The surface our antibody covers is a patch of strands and loops on a bacterial biotin/lipoyl-binding protein, where hydrophobic side chains lie among polar and charged ones. Every complex we look at is a model, and every binding outcome is a prediction drawn from those models.

Here is the target: MPGFIRKVLVVNGQTVKKGDRLAVLEAMKMEHALTAPFDGIVKQVFFKEGDRVGQDEIIVKLEAEAKKTT

And here is the starting Fv: VH: EVKLLESGPGLVAPSESLSITCTISGFSHTKYVASWIRQPPGKGLEWLGVISFEGNTTFNSLFKSRLSITRDNSKSQVFLEMDSLQTDDTAMYYCAKNSTPPQFGYWGQGTSVTVSS VL: EIVMTQSPKFMSTSIGDRVNITCKATQNVNRLVTWYQQKPGQSPQALIFLAKRRITGVPARFTGSGSGTDFTLTINNVKSEDLADYFCLQDYSSEDTFGSGTKLEIK

Predicted structure:
């Protein structure tokens, strides 16, 4: 069942923490928050408010923070 | 409207360094991601690296030892520095800004750099 | 490093033809592939994102397909304005990688 983007809460290049909300989707009159599964940096936001998205659509690409060594 | 303009030296002697400035206008804030991409004459595109608005960088590992990417948010400028140039570094150098949906949605017109004695 | 191998390197075709351009990745990049068109003397412009989604304003004759390692850009009913170089890009890894490129010429 496709839905659509109600809100986009992050921008490209933004640092996020695990659990931060990235976007809000609406499907079947239900709102669903997309949250960060890990700490990282938003590499790419692919959609904006009002865009229709499929069930398996990649909405935001996160990149895990690189480990610091020296 | 968003516009990017590269400014570079044009001609560089072998073993010297390259500095290119990308000036970004028509965008009302500093929260953008910028990348550097080059294209040798008659060849394909080579991604060089990226900088976030917080200053985080990632470089193409083939060039990492010779590259530096920095930015000055107060001037809406992003800088590429490359050391130890050789003739095969001759290329058109582009800056690009990420957008939604495409990763490189805005490109500058490019600046030509020739490495020659 | 993920290498994106494009084929063909060069294609000469006629107006009205169907053209397929392929990219193969050395490892799984999911759907994180973007296709770019570069017309002579111009900077590249995006056509397709997430392997199959058209950028707004791109003609429907451009379609993208694939997931994982094998990706195809299809141009149906080729027109004279489609004369360009075409590139795929993966952004799955931290280092972005362009494909080797395909030059499309119109007879």

Numbering runs sequentially along each chain. Antibody residues are marked VH or VL, and unmarked residues belong to the target. We compare each mutant with the working design, the best one so far.

## VH K31W and Q103Y

Our verdict on VH K31W with VH Q103Y: probably a much worse binder. VH K31, in CDR-H1, rests against V11, while VH Q103, in CDR-H3, only grazes K43 and Q44. The mutant has no reliable bound pose. Either large ring might crowd the interface, but we can't say which.

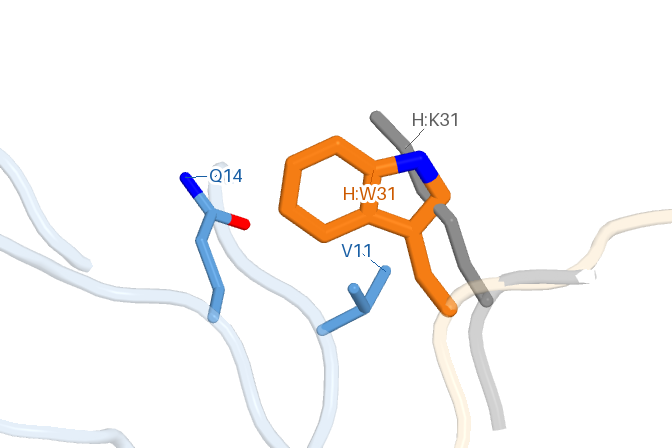
VH K31W is overlaid on the earlier pose near V11 and Q14, with the old side chain gray, the new one orange and target residues blue. The close-ups each come from a single predicted structure, whose polar contacts are dashed; the description keeps to bonds found in a majority of the models.

## VH E54Q and T100D

With VH E54Q and VH T100D, the predicted grip loosens sharply. VH E54, in CDR-H2, hydrogen-bonds to T15. VH T100, in CDR-H3, bonds to the V45 backbone and lies against F46 and F47. The model can't place this mutant with confidence. A charge beside those rings may be costly, though the mutations aren't separated.

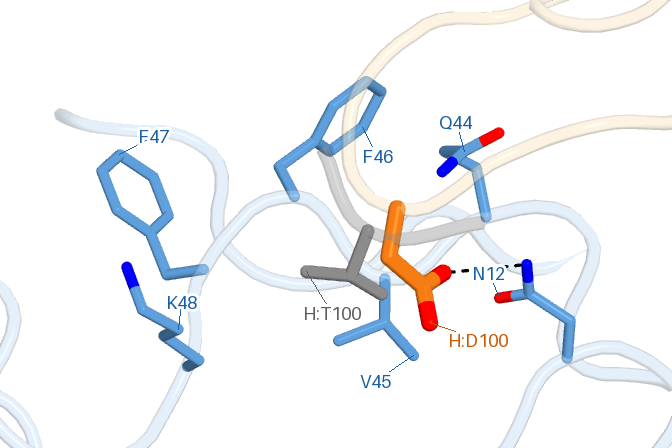
VH T100D is shown with N12 and Q44 through K48.

## VH T100I

For this binder, VH T100I is predicted to hinder binding severely. No dependable pose emerges. Isoleucine keeps threonine's branching but is larger and has no hydroxyl, so this site seems to need more than a greasy side chain.

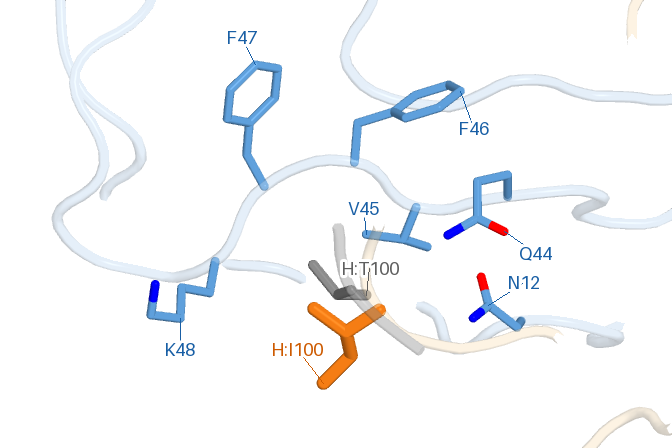
VH T100I is overlaid on the earlier pose beside N12 and Q44 through K48.

## VH P102S

In this binder, VH P102S reduces predicted binding. Both residues merely brush Q44. Elsewhere, hydrogen bonds shuffle and VH F53 leaves V11 and Q14. Proline may help by stiffening CDR-H3.

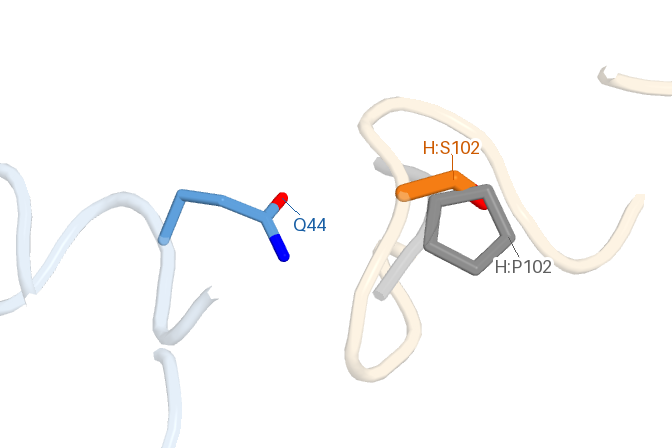
VH P102S is shown near Q44.

## VL R53N

According to the structural model, VL R53N greatly decreases binding. This CDR-L2 arginine lies against F47, hydrogen-bonds to the R52 backbone and forms a salt bridge with E57. With asparagine, the pose becomes uncertain. A short, neutral side chain presumably can't do all three jobs.

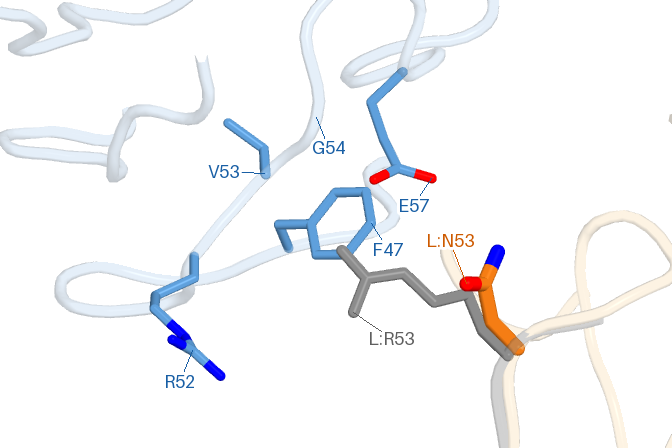
VL R53N is overlaid on the earlier pose near F47, R52 and E57.

## VH F53S and Q103S

As a result of VH F53S and VH Q103S, predicted affinity decreases. The CDR-H2 phenylalanine covers V11, G13 and Q14, whereas serine only bonds to the G13 backbone. VH S103 gains hydrogen bonds to Q44, but CDR-L3 loses its backbone bonds to K43. The new polar contacts apparently don't make up for the losses.

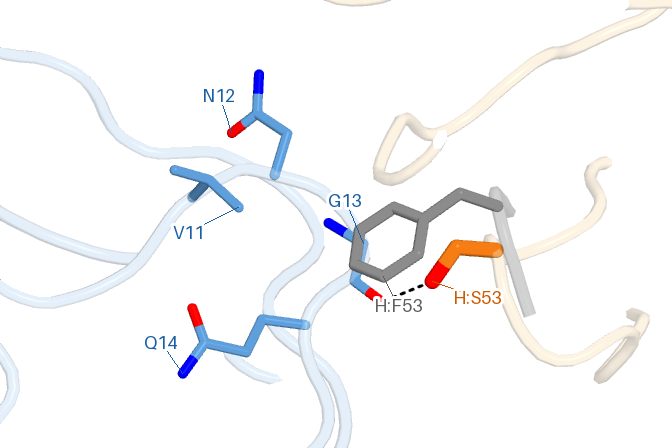
VH F53S is shown with V11 through Q14.

## VH T100S and P102G

We mark VH T100S with VH P102G as probably a far worse binder. The model finds no convincing pose. Serine keeps the hydroxyl but drops a methyl beside F46 and F47, and glycine makes the loop more flexible. Either could be responsible.

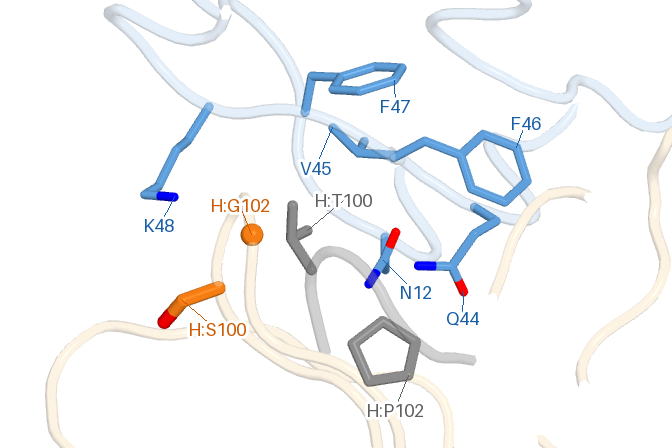
VH T100S and VH P102G are overlaid on the earlier pose beside N12 and Q44 through K48.

## VH S99T and P101T

The modelled grip of the VH S99T and VH P101T mutant loosens drastically. Both original residues hydrogen-bond to Q44 through their backbones, and the mutant can't be placed reliably. Two branched threonines may distort the loop that presents those bonds.

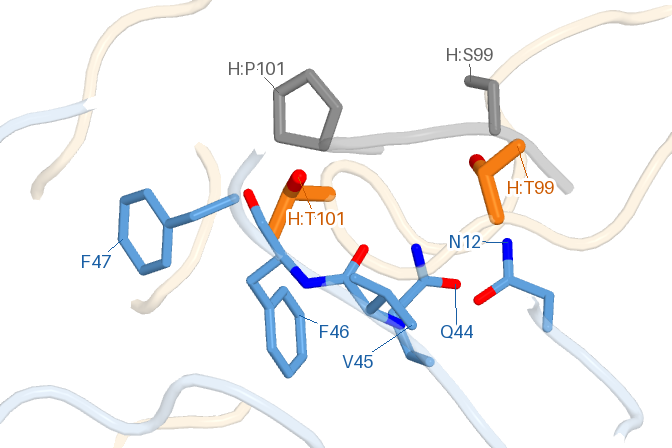
VH S99T and VH P101T are overlaid on the earlier pose near N12 and Q44 through F47.

## VH F53P

For this binder, VH F53P is expected to hinder binding badly. Proline still touches G13, but not V11 or Q14. Like serine, it covers less surface than phenylalanine, and it may also strain CDR-H2.

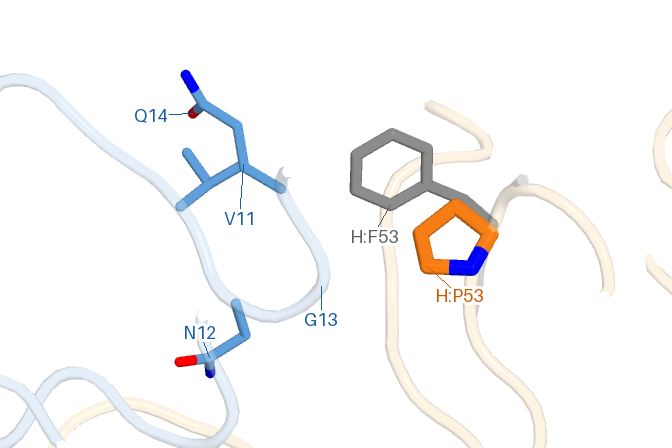
VH F53P is shown with V11 through Q14.

## VH S52Y

In this binder, VH S52Y boosts predicted binding. This CDR-H2 serine hardly reaches G13, while tyrosine settles against I41 and K43, plausibly filling unused space. CDR-H3 gains hydrogen bonds to N12, K43 and K48 and loses the one to V45, and VH F53 slips off V11 and Q14. This mutant becomes the working design.

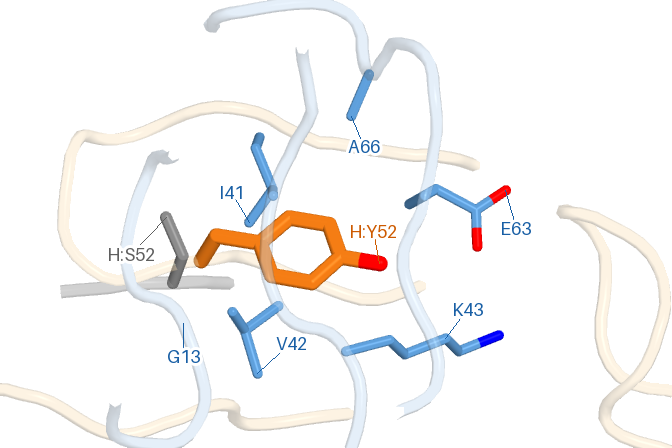
VH S52Y is shown with G13, I41, K43 and their neighbors.

## VL L32Y and Y92F

According to the structural model, VL L32Y with VL Y92F decreases binding. In CDR-L1, tyrosine meets F46, I58 and K61, just as leucine does. In CDR-L3, phenylalanine keeps the backbone bond to K61. These contacts don't explain the drop, although VH Y52 and VL D91 both stop packing against K43.

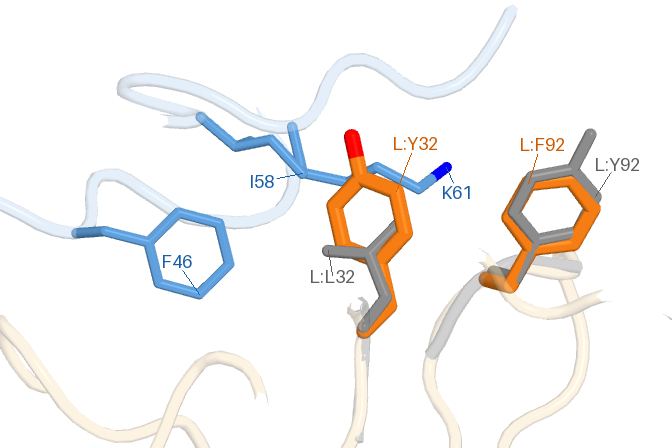
VL L32Y and VL Y92F are shown with F46, I58 and K61.

## VH T57N and VL S93Y

With VH T57N and VL S93Y, predicted affinity holds about level. VH T57, in CDR-H2, hydrogen-bonds to the K67 backbone, while asparagine makes no lasting contact. VL Y93, like the serine, only skims K43 and E63. Nearby, VL D91 loses its salt bridge to K43. Those bonds appear dispensable, but we keep the working design.

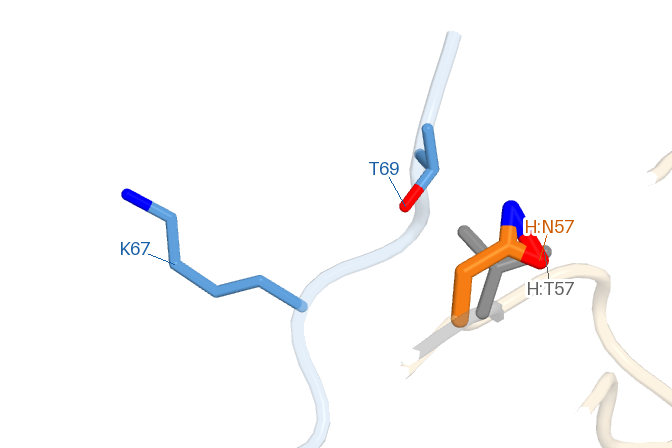
VH T57N is shown near K67 and T69.

## VH T57M and VL L50Y

The call on VH T57M with VL L50Y: probably a worse binder. Methionine trades the K67 bonds for contact with T69. In CDR-L2, leucine nestles against F46, F47 and I58. Tyrosine keeps both rings and adds hydrogen bonds to E57 and the I58 backbone, but no longer packs against I58. Leucine may fit this hydrophobic patch better, though neither mutation is tested alone.

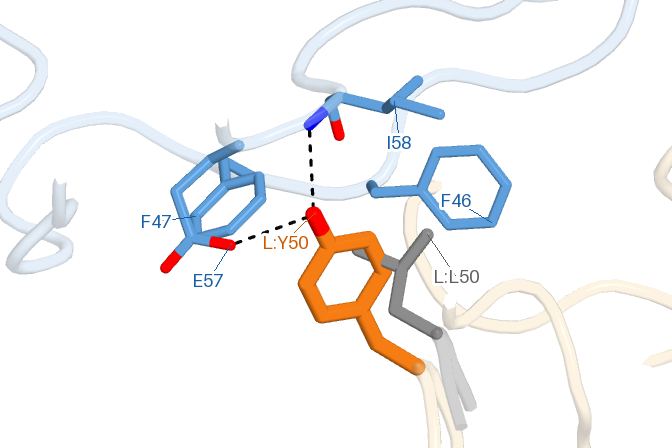
VL L50Y is shown with F46, F47, E57 and I58.

## VH K31N and VL S94V

With VH K31N and VL S94V, the computed grip loosens. Asparagine still touches V11, and valine, like the CDR-L3 serine it replaces, stays at the fringe of K43 and E63. The visible loss is elsewhere, in the bond from VH E54 to T15, so the cause is unclear.

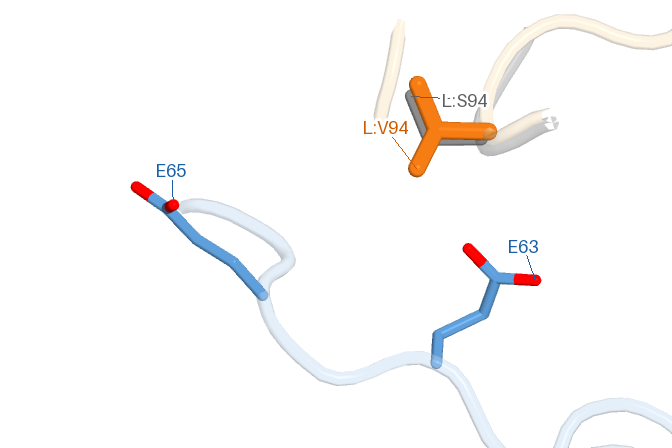
VL S94V is shown near E63 and E65.

## VH N56Y and VL D91L

For this binder, VH N56Y with VL D91L is predicted to help binding. In CDR-H2, asparagine touches I41, A66 and K68 and bonds to the A66 backbone. Tyrosine gives up that bond and lies along I41, K67 and K68. In CDR-L3, leucine exchanges aspartate's salt bridge with K43 for a backbone bond, and packs against Q44 and F46. VH T100 also regains its V45 bond. Better hydrophobic coverage may outweigh the lost polar contacts, though we can't divide the credit. Both mutations join the working design.

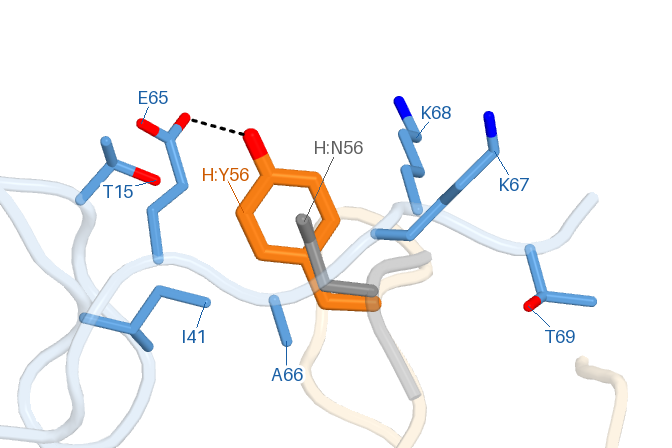
VH N56Y is shown with I41, A66, K67, K68 and their neighbors.

## VL F49W and R53V

In this binder, VL F49W with VL R53V strongly reduces predicted binding. The framework phenylalanine sits against F46 and F47, while tryptophan shifts to Q44 and F46. Valine keeps none of the arginine's contacts, and CDR-H3 loses bonds to N12, K43 and Q44. VL R31 picks up a salt bridge to E57, apparently without compensating. The arginine again looks important, though tryptophan may share the blame.

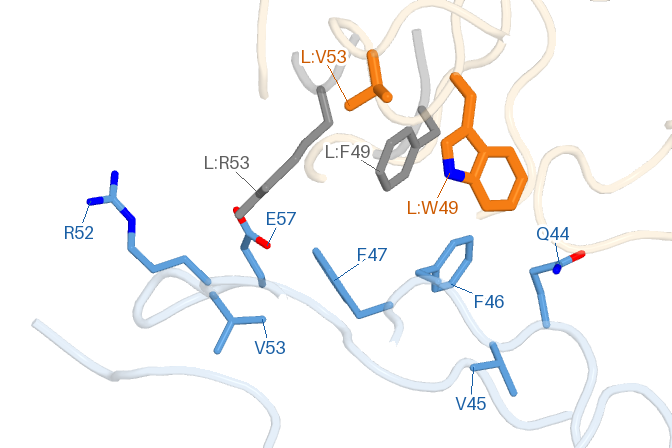
VL F49W and VL R53V are shown with Q44 through F47, R52 and E57.

## What this target wants

The best design carries VH S52Y, VH N56Y and VL D91L. It has a confidently modelled interface and is predicted to bind far better than the start.

Its sequence is: VH: EVKLLESGPGLVAPSESLSITCTISGFSHTKYVASWIRQPPGKGLEWLGVIYFEGYTTFNSLFKSRLSITRDNSKSQVFLEMDSLQTDDTAMYYCAKNSTPPQFGYWGQGTSVTVSS VL: EIVMTQSPKFMSTSIGDRVNITCKATQNVNRLVTWYQQKPGQSPQALIFLAKRRITGVPARFTGSGSGTDFTLTINNVKSEDLADYFCLQLYSSEDTFGSGTKLEIK

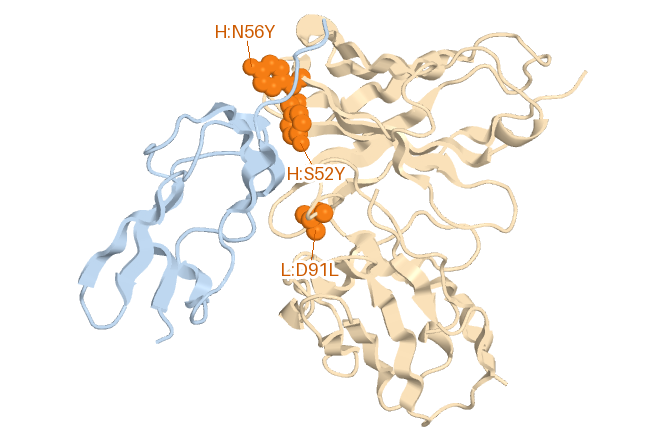
The final complex has the target in pale blue, the binder in pale orange and the changed side chains as orange spheres.

The predictions favor keeping CDR-H3 intact along Q44 through F47, with small, polar VH S99 and VH T100 followed by the prolines VH P101 and VH P102. Around F46, F47 and I58, they favor hydrophobic side chains: VL L32, VL F49, VL L50 and, as part of a pair of mutations, VL L91. Beside that patch, long, positive VL R53 reaches E57, while acidic VL D96 pairs with K43 throughout the start and finish, though it is never itself mutated.

In CDR-H2, the models prefer aromatic rings: VH F53 over V11, G13 and Q14, and tyrosines at VH 52 and VH 56 against I41. They argue against shortening VL R53, shrinking VH F53, replacing VH T100, or giving up hydrophobic packing simply to add hydrogen bonds.